This site on a bacterial DUF433 domain-containing protein poses a mixed chemical problem: methionines, leucines and tyrosines lie among charged side chains. A binder has to cover the greasy surfaces without stranding a charge away from water or a partner. Here the binder is an antibody Fv, and all structures and binding outcomes are computed, not measured.

Target: MKFDRITFDPLVMGGKPCIRGMRITVGMIVGLIASGVNKEEILKLYPYLEPEDIDQALAYAAWRAEEIEISEVESKKVA

Starting Fv: VH: DVQLQESGPSLVKPSQTLSLTCSVTGDLIGFQEWSWIRKFPGNRLEYMGYVLDEESTFYNPSLKSRISITRDTSKNQYYLDLNSVTTEDTATYYCANMNKFYWGQGTLVTVSA VL: DIVLTQSPATLSVTPGNSVSLSCRASQSVKKFLHWYQQKSHESPRLLIKYTSTLESGIPSRFSGSGSGTDFTLSINSVETEDFGMYFCQQLLQDPLTFGGGTKLEIK

Co-folded model of the target and the binder:
Amino acid sequence: MKFDRITFDPLVMGGKPCIRGMRITVGMIVGLIASGVNKEEILKLYPYLEPEDIDQALAYAAWRAEEIEISEVESKKVA
Amino acid sequence: DVQLQESGPSLVKPSQTLSLTCSVTGDLIGFQEWSWIRKFPGNRLEYMGYVLDEESTFYNPSLKSRISITRDTSKNQYYLDLNSVTTEDTATYYCANMNKFYWGQGTLVTVSA
Amino acid sequence: DIVLTQSPATLSVTPGNSVSLSCRASQSVKKFLHWYQQKSHESPRLLIKYTSTLESGIPSRFSGSGSGTDFTLSINSVETEDFGMYFCQQLLQDPLTFGGGTKLEIK
């Protein structure tokens, strides 16, 4: 699965997954959705965001949620 | 309607800890980046850092590890602690959200013997 | 740190004339450059976000342009209420940084 809108930069939000280099983390988007803020409302709050940014943030979060972490064997499955 | 309000002492003695509170109304502080910014005499602005959650913070290296930013989601508040202040820490302190561009009204803190 | 250099430090203008304020970054900030107005004893007021997007409620005589390292805030037909300090801010990298400001004053 390709997440070309998800960026990682240690100088931006401590390297957390962000949207296209902006200071908007995947976790912030997921948190808004979980709090009942829908996609259309998020786009109004953050007008630089595009609909596909939210779709990728949700898809990335879903992909990470299915990740199995076993410290010695599964270290290569990240990303 | 979102409001950020700084509160705390207006006068602090050198070597003490400067402690400020930001009270947020009209929005919940969870899952958001909350910042402190200060303005020195002479109009220089300095970004001090943010808290996102208890394990996700950033502190400007210029503050030489004297800074701590924390939050309490149950009170909808976040806090600034700046240790070992000197007269050079005299400034107007703002709480802010840099994603939504919210700013508090600012509180002047004077560090003086 | 990304250094933002604003020029001029002070700009004297007769109301009704147009002005341009400059902000130069020490390295590219892409489009993540924002402009604030600040009057004495007030908090900063956002004017322009992401280089050129006018904030809701800000008069259309304000506009922003530029990219990368060179940015301009333009004010068409300056009004008396426009006098005060103007700051640019980059929102690309930690630590976030501000320019030194331009004071807009009556000539």

H: and L: mark the binder's heavy and light chains, each numbered sequentially; unprefixed residues belong to the target. Each trial makes swaps in the reference, the best design so far, and is compared with it.

## Trial 1

What does H:Q32E do in CDR-H1?

Predicted affinity holds about level, and the swap is not kept. The glutamine has no steady contact, while glutamate hydrogen-bonds to Y46, and H:N99 gains contact with M28. The cost of desolvating a carboxylate may offset these gains.

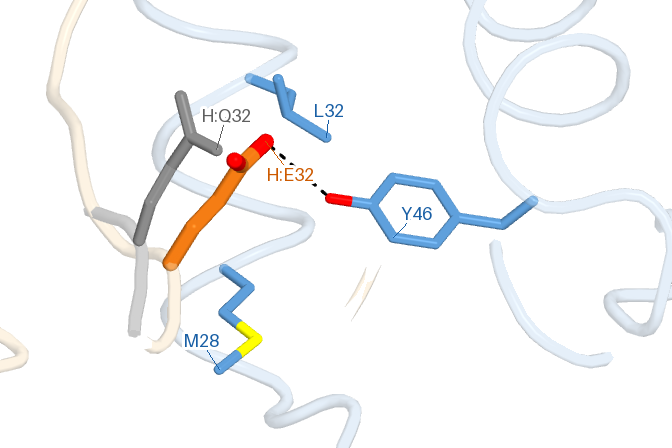
H:Q32E with M28, L32 and Y46, showing the old side chain in gray, the new in orange and target residues in blue. These views use one predicted model apiece and draw its polar contacts as dashes; the description keeps to bonds found in a majority of the models.

## Trial 2

How does H:F31I/L:Y50V/L:D94E fare?

Predicted affinity decreases. L:E94 preserves the aspartate's bonds to L11, M13 and R23, and L:V50 still meets Y48. H:I31 gives up the ring's contact with G31 and only grazes M28. Lost aromatic surface may matter, but no single swap can be blamed.

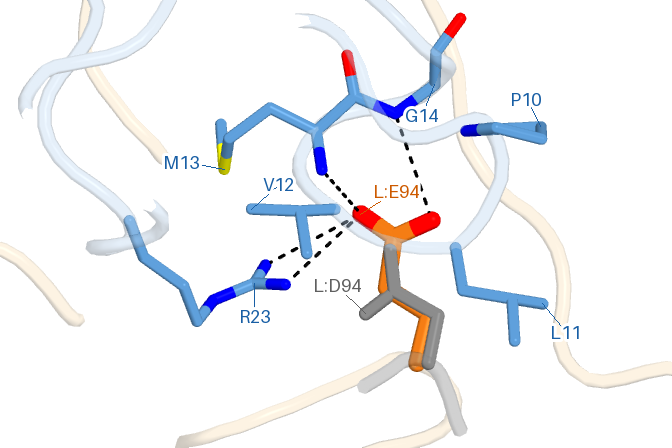
L:D94E with L11, M13 and R23.

## Trial 3

What follows from H:Y50G/L:L96F?

The pair decreases predicted affinity. Glycine removes the ring that rests on M13. L:F96 lies against R23 as leucine does, but L:L91 loses its contact there. Either loss of packing could contribute.

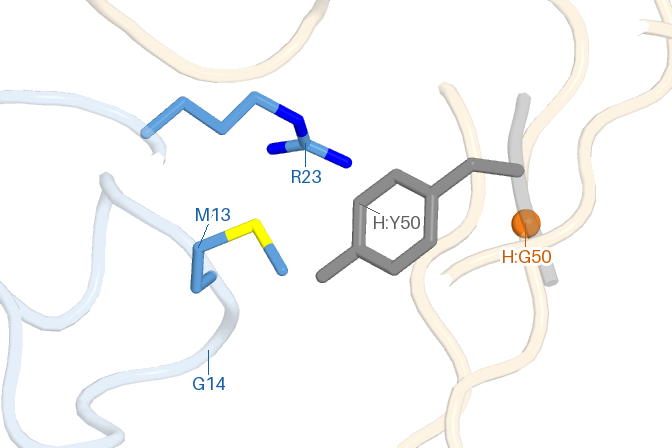
H:Y50G with M13, G14 and R23.

## Trial 4

How does H:L52F/H:N99I compare with the reference?

Predicted affinity decreases. H:F52 keeps contact with M28 but loses K16. H:I99 touches M28 and Y46, yet its hydrocarbon side chain cannot reproduce asparagine's hydrogen bond to the R23 backbone, a plausible cost.

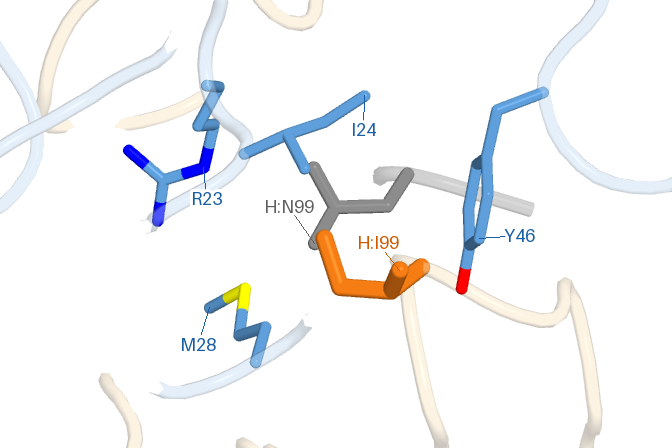
H:N99I with R23, M28 and Y46.

## Trial 5

What happens with the smaller side chains of H:L28S/H:F31V?

Predicted affinity increases, and both swaps enter the reference. Neither residue at H:28 has a steady target contact, and H:V31 trades packing on G31 for a light touch on M28. The benefit may be indirect, since H:L52 now reaches M13 and H:N99 reaches M28.

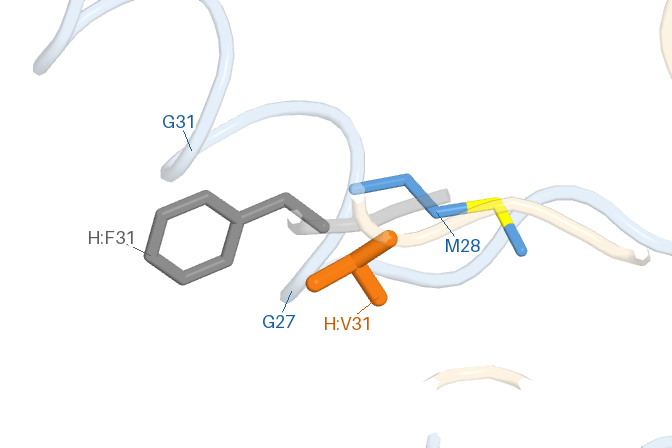
H:F31V with G27, M28 and G31.

## Trial 6

Does H:I29M, in the same loop, matter?

It increases predicted affinity and is carried forward. Neither isoleucine nor methionine steadily touches the target, so the contacts do not explain the gain.

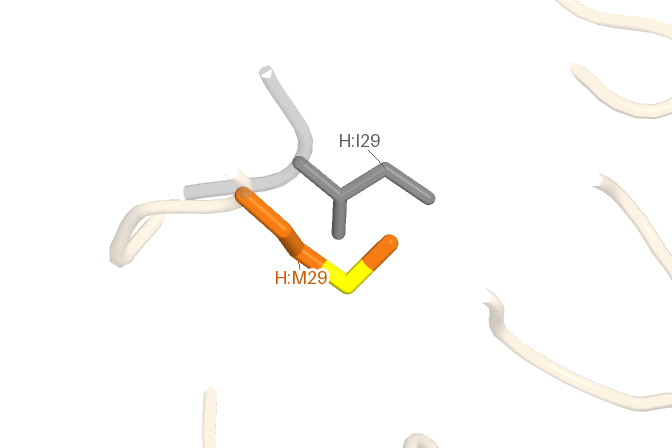
H:I29M, with no target residue near enough to draw.

## Trial 7

What is the effect of H:L52F/L:Q93G/L:D94G?

Predicted affinity decreases sharply, and the Fv cannot be placed reliably. In the reference, H:L52 covers M13 and K16, L:Q93 rests on L11, and L:D94 bonds to the L11 and M13 backbones while pairing with R23. Two glycines remove side chains and may also loosen CDR-L3.

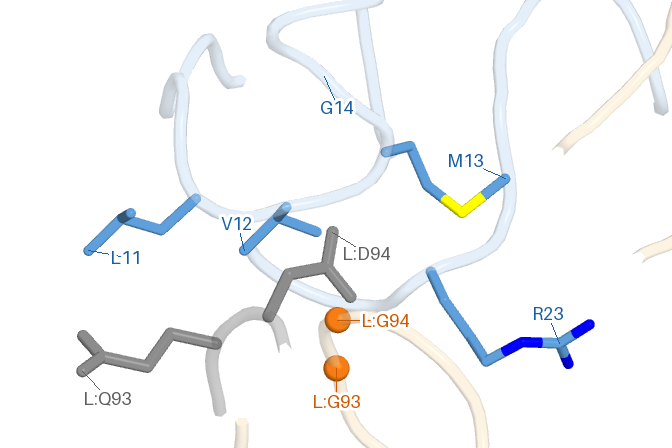
L:Q93G/L:D94G with L11, M13 and R23.

## Trial 8

Where does H:G30R/H:V31F/H:E54D lead?

Predicted affinity increases, and all three swaps stay. The restored H:F31 spreads across M28, G31 and L32, where a helical glycine presumably leaves room for a ring. H:D54 forms a salt bridge with K16 that glutamate lacks, while H:R30 finds no steady partner. Together, the gains seem to outweigh lost hydrogen bonds from H:Q32 to Y46 and H:S56 to K16.

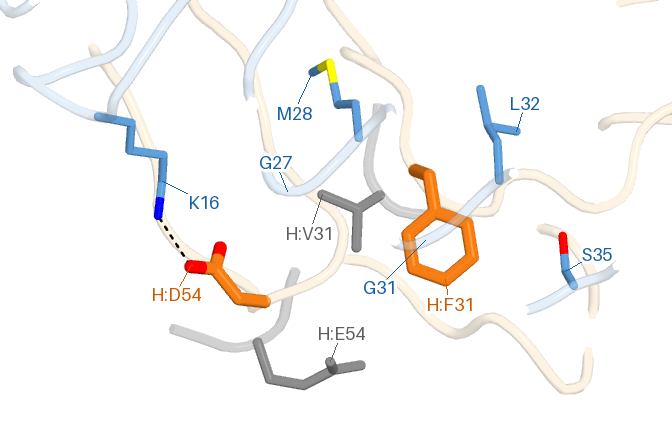
H:V31F/H:E54D with K16, M28, G31 and L32.

## Trial 9

What comes of H:Q32E/L:L91S?

There is a decrease in predicted affinity. H:E32 again bonds to Y46, but L:S91 only brushes R23, which leucine packs against. H:N99 shifts its packing from Y46 to R23. Since H:Q32E alone is neutral in the starting design, the lost leucine is the likelier cause.

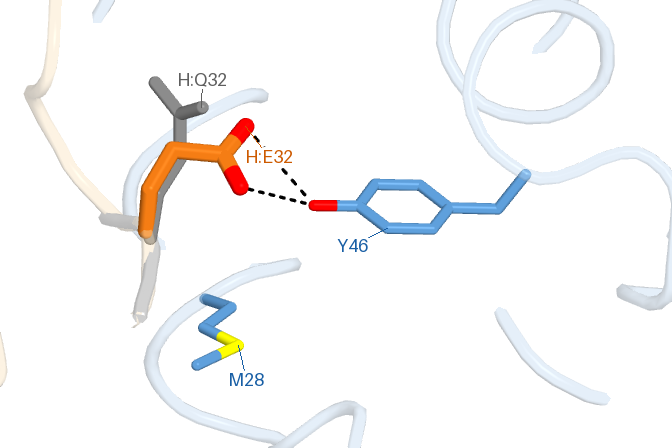
H:Q32E with M28 and Y46.

## Trial 10

What does rearranging charges through H:E33A/H:M98D/L:L92K do?

Predicted affinity increases, making this the reference. H:A33 surrenders glutamate's salt bridge with R23 and most of its contact with M13. H:D98, replacing a methionine without steady contacts, takes over the pairing with R23. L:K92 exchanges a faint touch on V12 for a salt bridge with D9. Wider charge matching may explain the gain, though no swap is isolated.

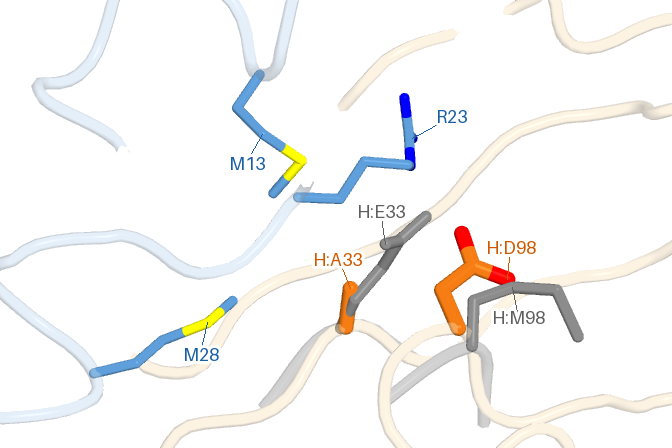
H:E33A/H:M98D with M13, R23 and M28.

## Trial 11

How does CDR-L2 respond to L:Y50R?

Predicted affinity is about unchanged, so the reference stands. Arginine keeps the tyrosine's contact with Y48, loses M22 and sits near the like-charged R20. The H:D98 bridge to R23 also disappears. These contacts do not explain why the swap is tolerated.

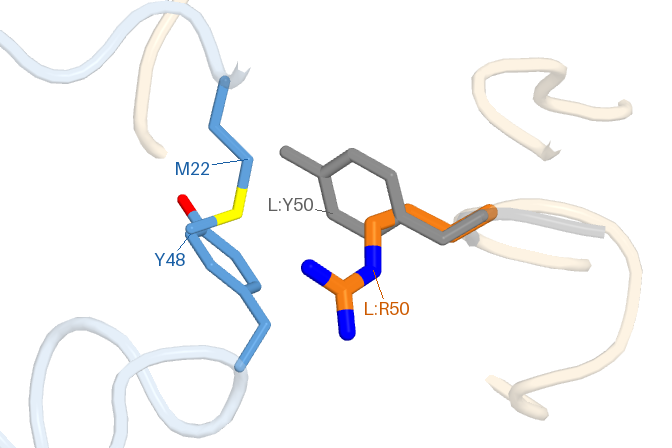
L:Y50R with M22 and Y48.

## Trial 12

What if L:D94L is the only swap?

A large decrease in predicted affinity follows, with no dependable model of the complex. Leucine is similar in shape to aspartate but can neither pair with R23 nor hydrogen-bond to the M13 backbone through its side chain. Those polar links appear central to the interface.

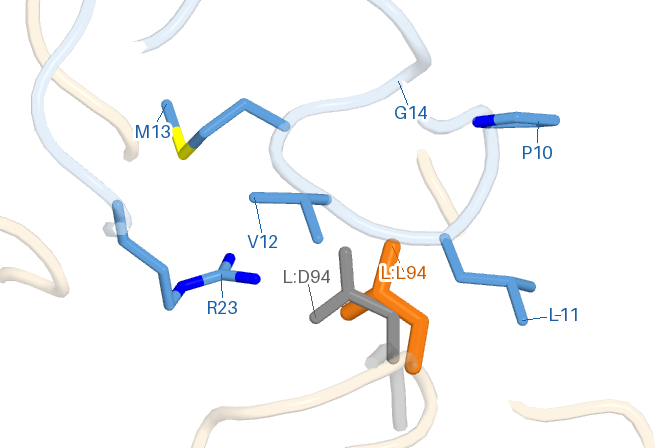
L:D94L with L11, M13 and R23.

## Trial 13

What results from replacing two tyrosines, H:Y50N/L:Y50F?

Predicted affinity stays much the same, and neither swap is kept. L:F50 still covers M22 and Y48, suggesting that the hydroxyl is dispensable. H:N50 only skims M13 and R23, and H:D98 loses its salt bridge, but new contact between H:L52 and M28 may compensate.

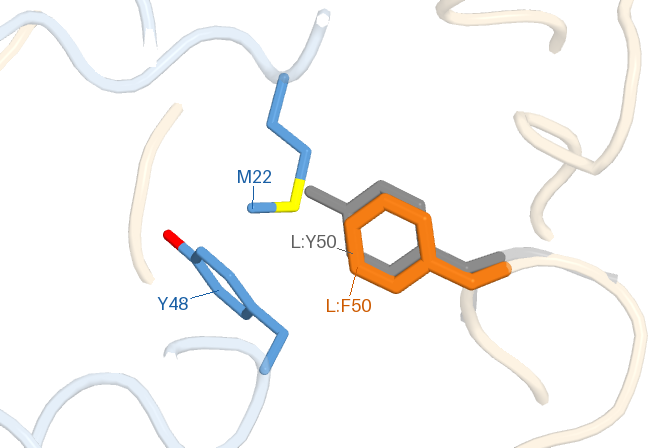
L:Y50F with M22 and Y48.

## Trial 14

How does H:R30G/L:L96N turn out?

Predicted affinity decreases greatly. H:G30 loses a marginal contact with L32, and L:N96 replaces leucine's packing on R23 with a hydrogen bond. Earlier references carry glycine at H:30, so losing the nonpolar cover over R23 is the stronger suspect.

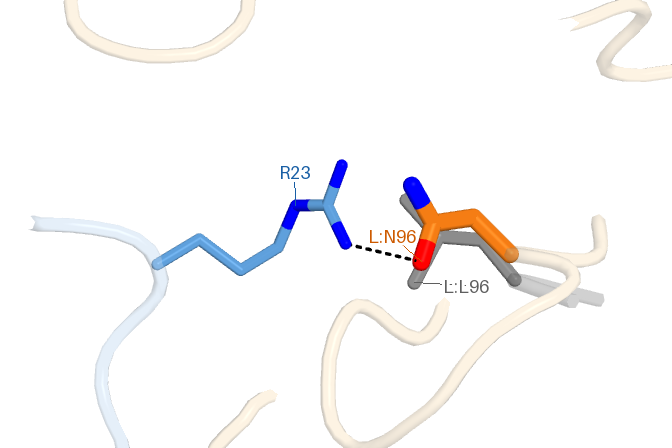
L:L96N with R23.

## Trial 15

What does H:F31H/H:L52W/L:L96G change?

It causes a steep decrease in predicted affinity. H:H31 keeps M28 and G31 but trades L32 for G27, and H:W52 adds T25. L:G96 leaves R23, while H:N99 loses its packing on Y46. Uncovering R23 would fit the previous trial, although the other swaps may share the blame.

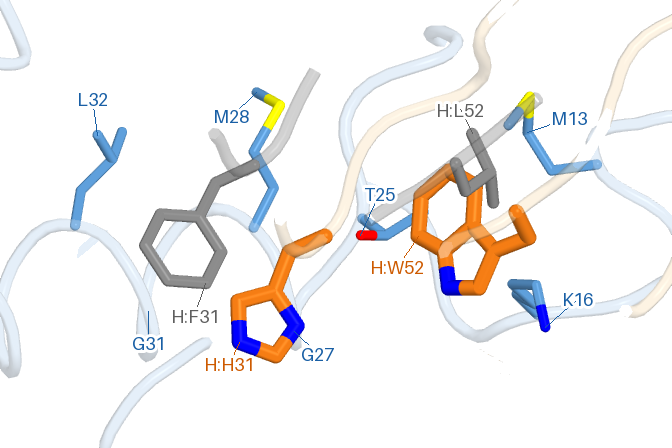
H:F31H/H:L52W with M13, K16, T25, M28 and G31.

## Trial 16

Which way does H:F31S/H:Y50W move the design?

Predicted affinity decreases. H:S31 touches M28 and L32 and bonds to the L32 backbone, but no longer covers G31. H:W50 meets M13 as tyrosine does. Elsewhere, H:D98 loses R23 and H:K100 loses Y46. The new hydrogen bond apparently cannot repay these losses.

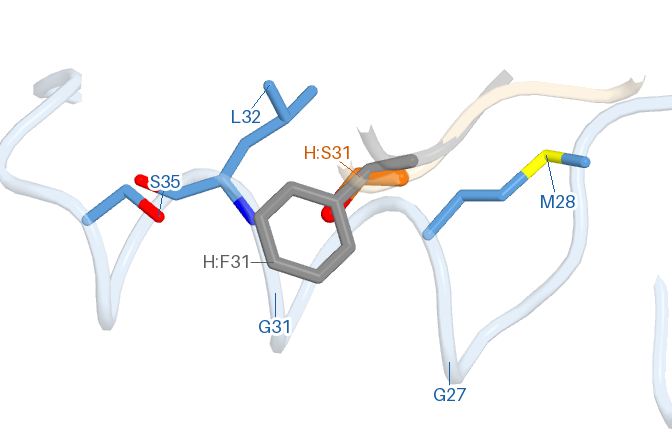
H:F31S with M28, G31 and L32.

## Trial 17

What happens when CDR-L3 takes L:K92I/L:D94Y/L:L96Q?

Predicted affinity decreases by a wide margin, and the binding arrangement becomes uncertain. The swaps remove charged partners for D9 and R23, along with the leucine against R23. Judging by trial 12, losing L:D94 could be enough.

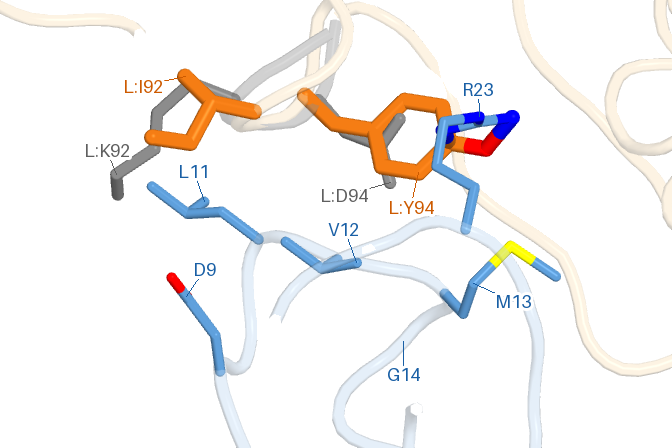
L:K92I/L:D94Y with D9, L11, M13 and R23.

## What the target wants

The best design comes from trial 10, with predicted affinity far above the start. It carries H:L28S/H:I29M/H:G30R/H:E33A/H:E54D/H:M98D/L:L92K.

Final Fv: VH: DVQLQESGPSLVKPSQTLSLTCSVTGDSMRFQAWSWIRKFPGNRLEYMGYVLDDESTFYNPSLKSRISITRDTSKNQYYLDLNSVTTEDTATYYCANDNKFYWGQGTLVTVSA VL: DIVLTQSPATLSVTPGNSVSLSCRASQSVKKFLHWYQQKSHESPRLLIKYTSTLESGIPSRFSGSGSGTDFTLSINSVETEDFGMYFCQQLKQDPLTFGGGTKLEIK

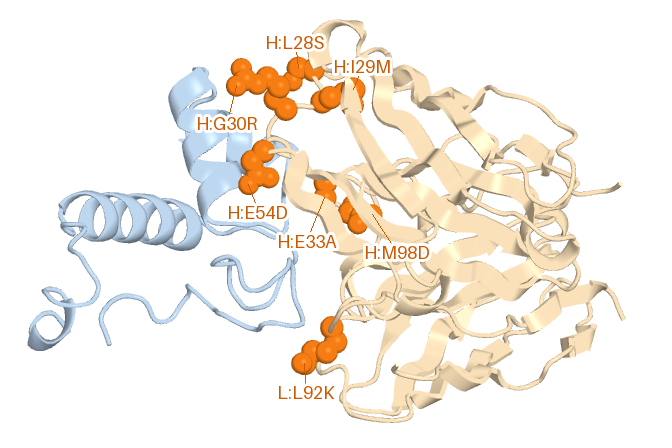
The whole final complex, with the target pale blue, the binder pale orange and side chains that differ from the start as orange spheres.

The predictions favor giving R23 both a counter-charge and nonpolar cover: aspartate at L:94, which also holds the L11 and M13 backbones, and leucines at L:91 and L:96. The evidence is firmest for L:D94, since the leucines change only alongside other swaps. H:N99 adds a hydrogen bond to the R23 backbone, whereas the second salt bridge, from H:D98, can lapse without an evident penalty.

Around this center, the favored design pairs H:D54 with K16 and L:K92 with D9. It lays H:F31 over the helix at M28, G31 and L32, H:Y50 and H:L52 over M13, and L:F32 and L:Y50 over M22. There is some latitude, as valine at H:31 appears in an improved design and L:50 accepts phenylalanine or arginine. Methionine at H:29 is favored without any steady target contact.

The predictions argue against removing the acid at L:94, putting glycines into CDR-L3, or replacing the leucines around R23 with polar residues, even when that adds a hydrogen bond.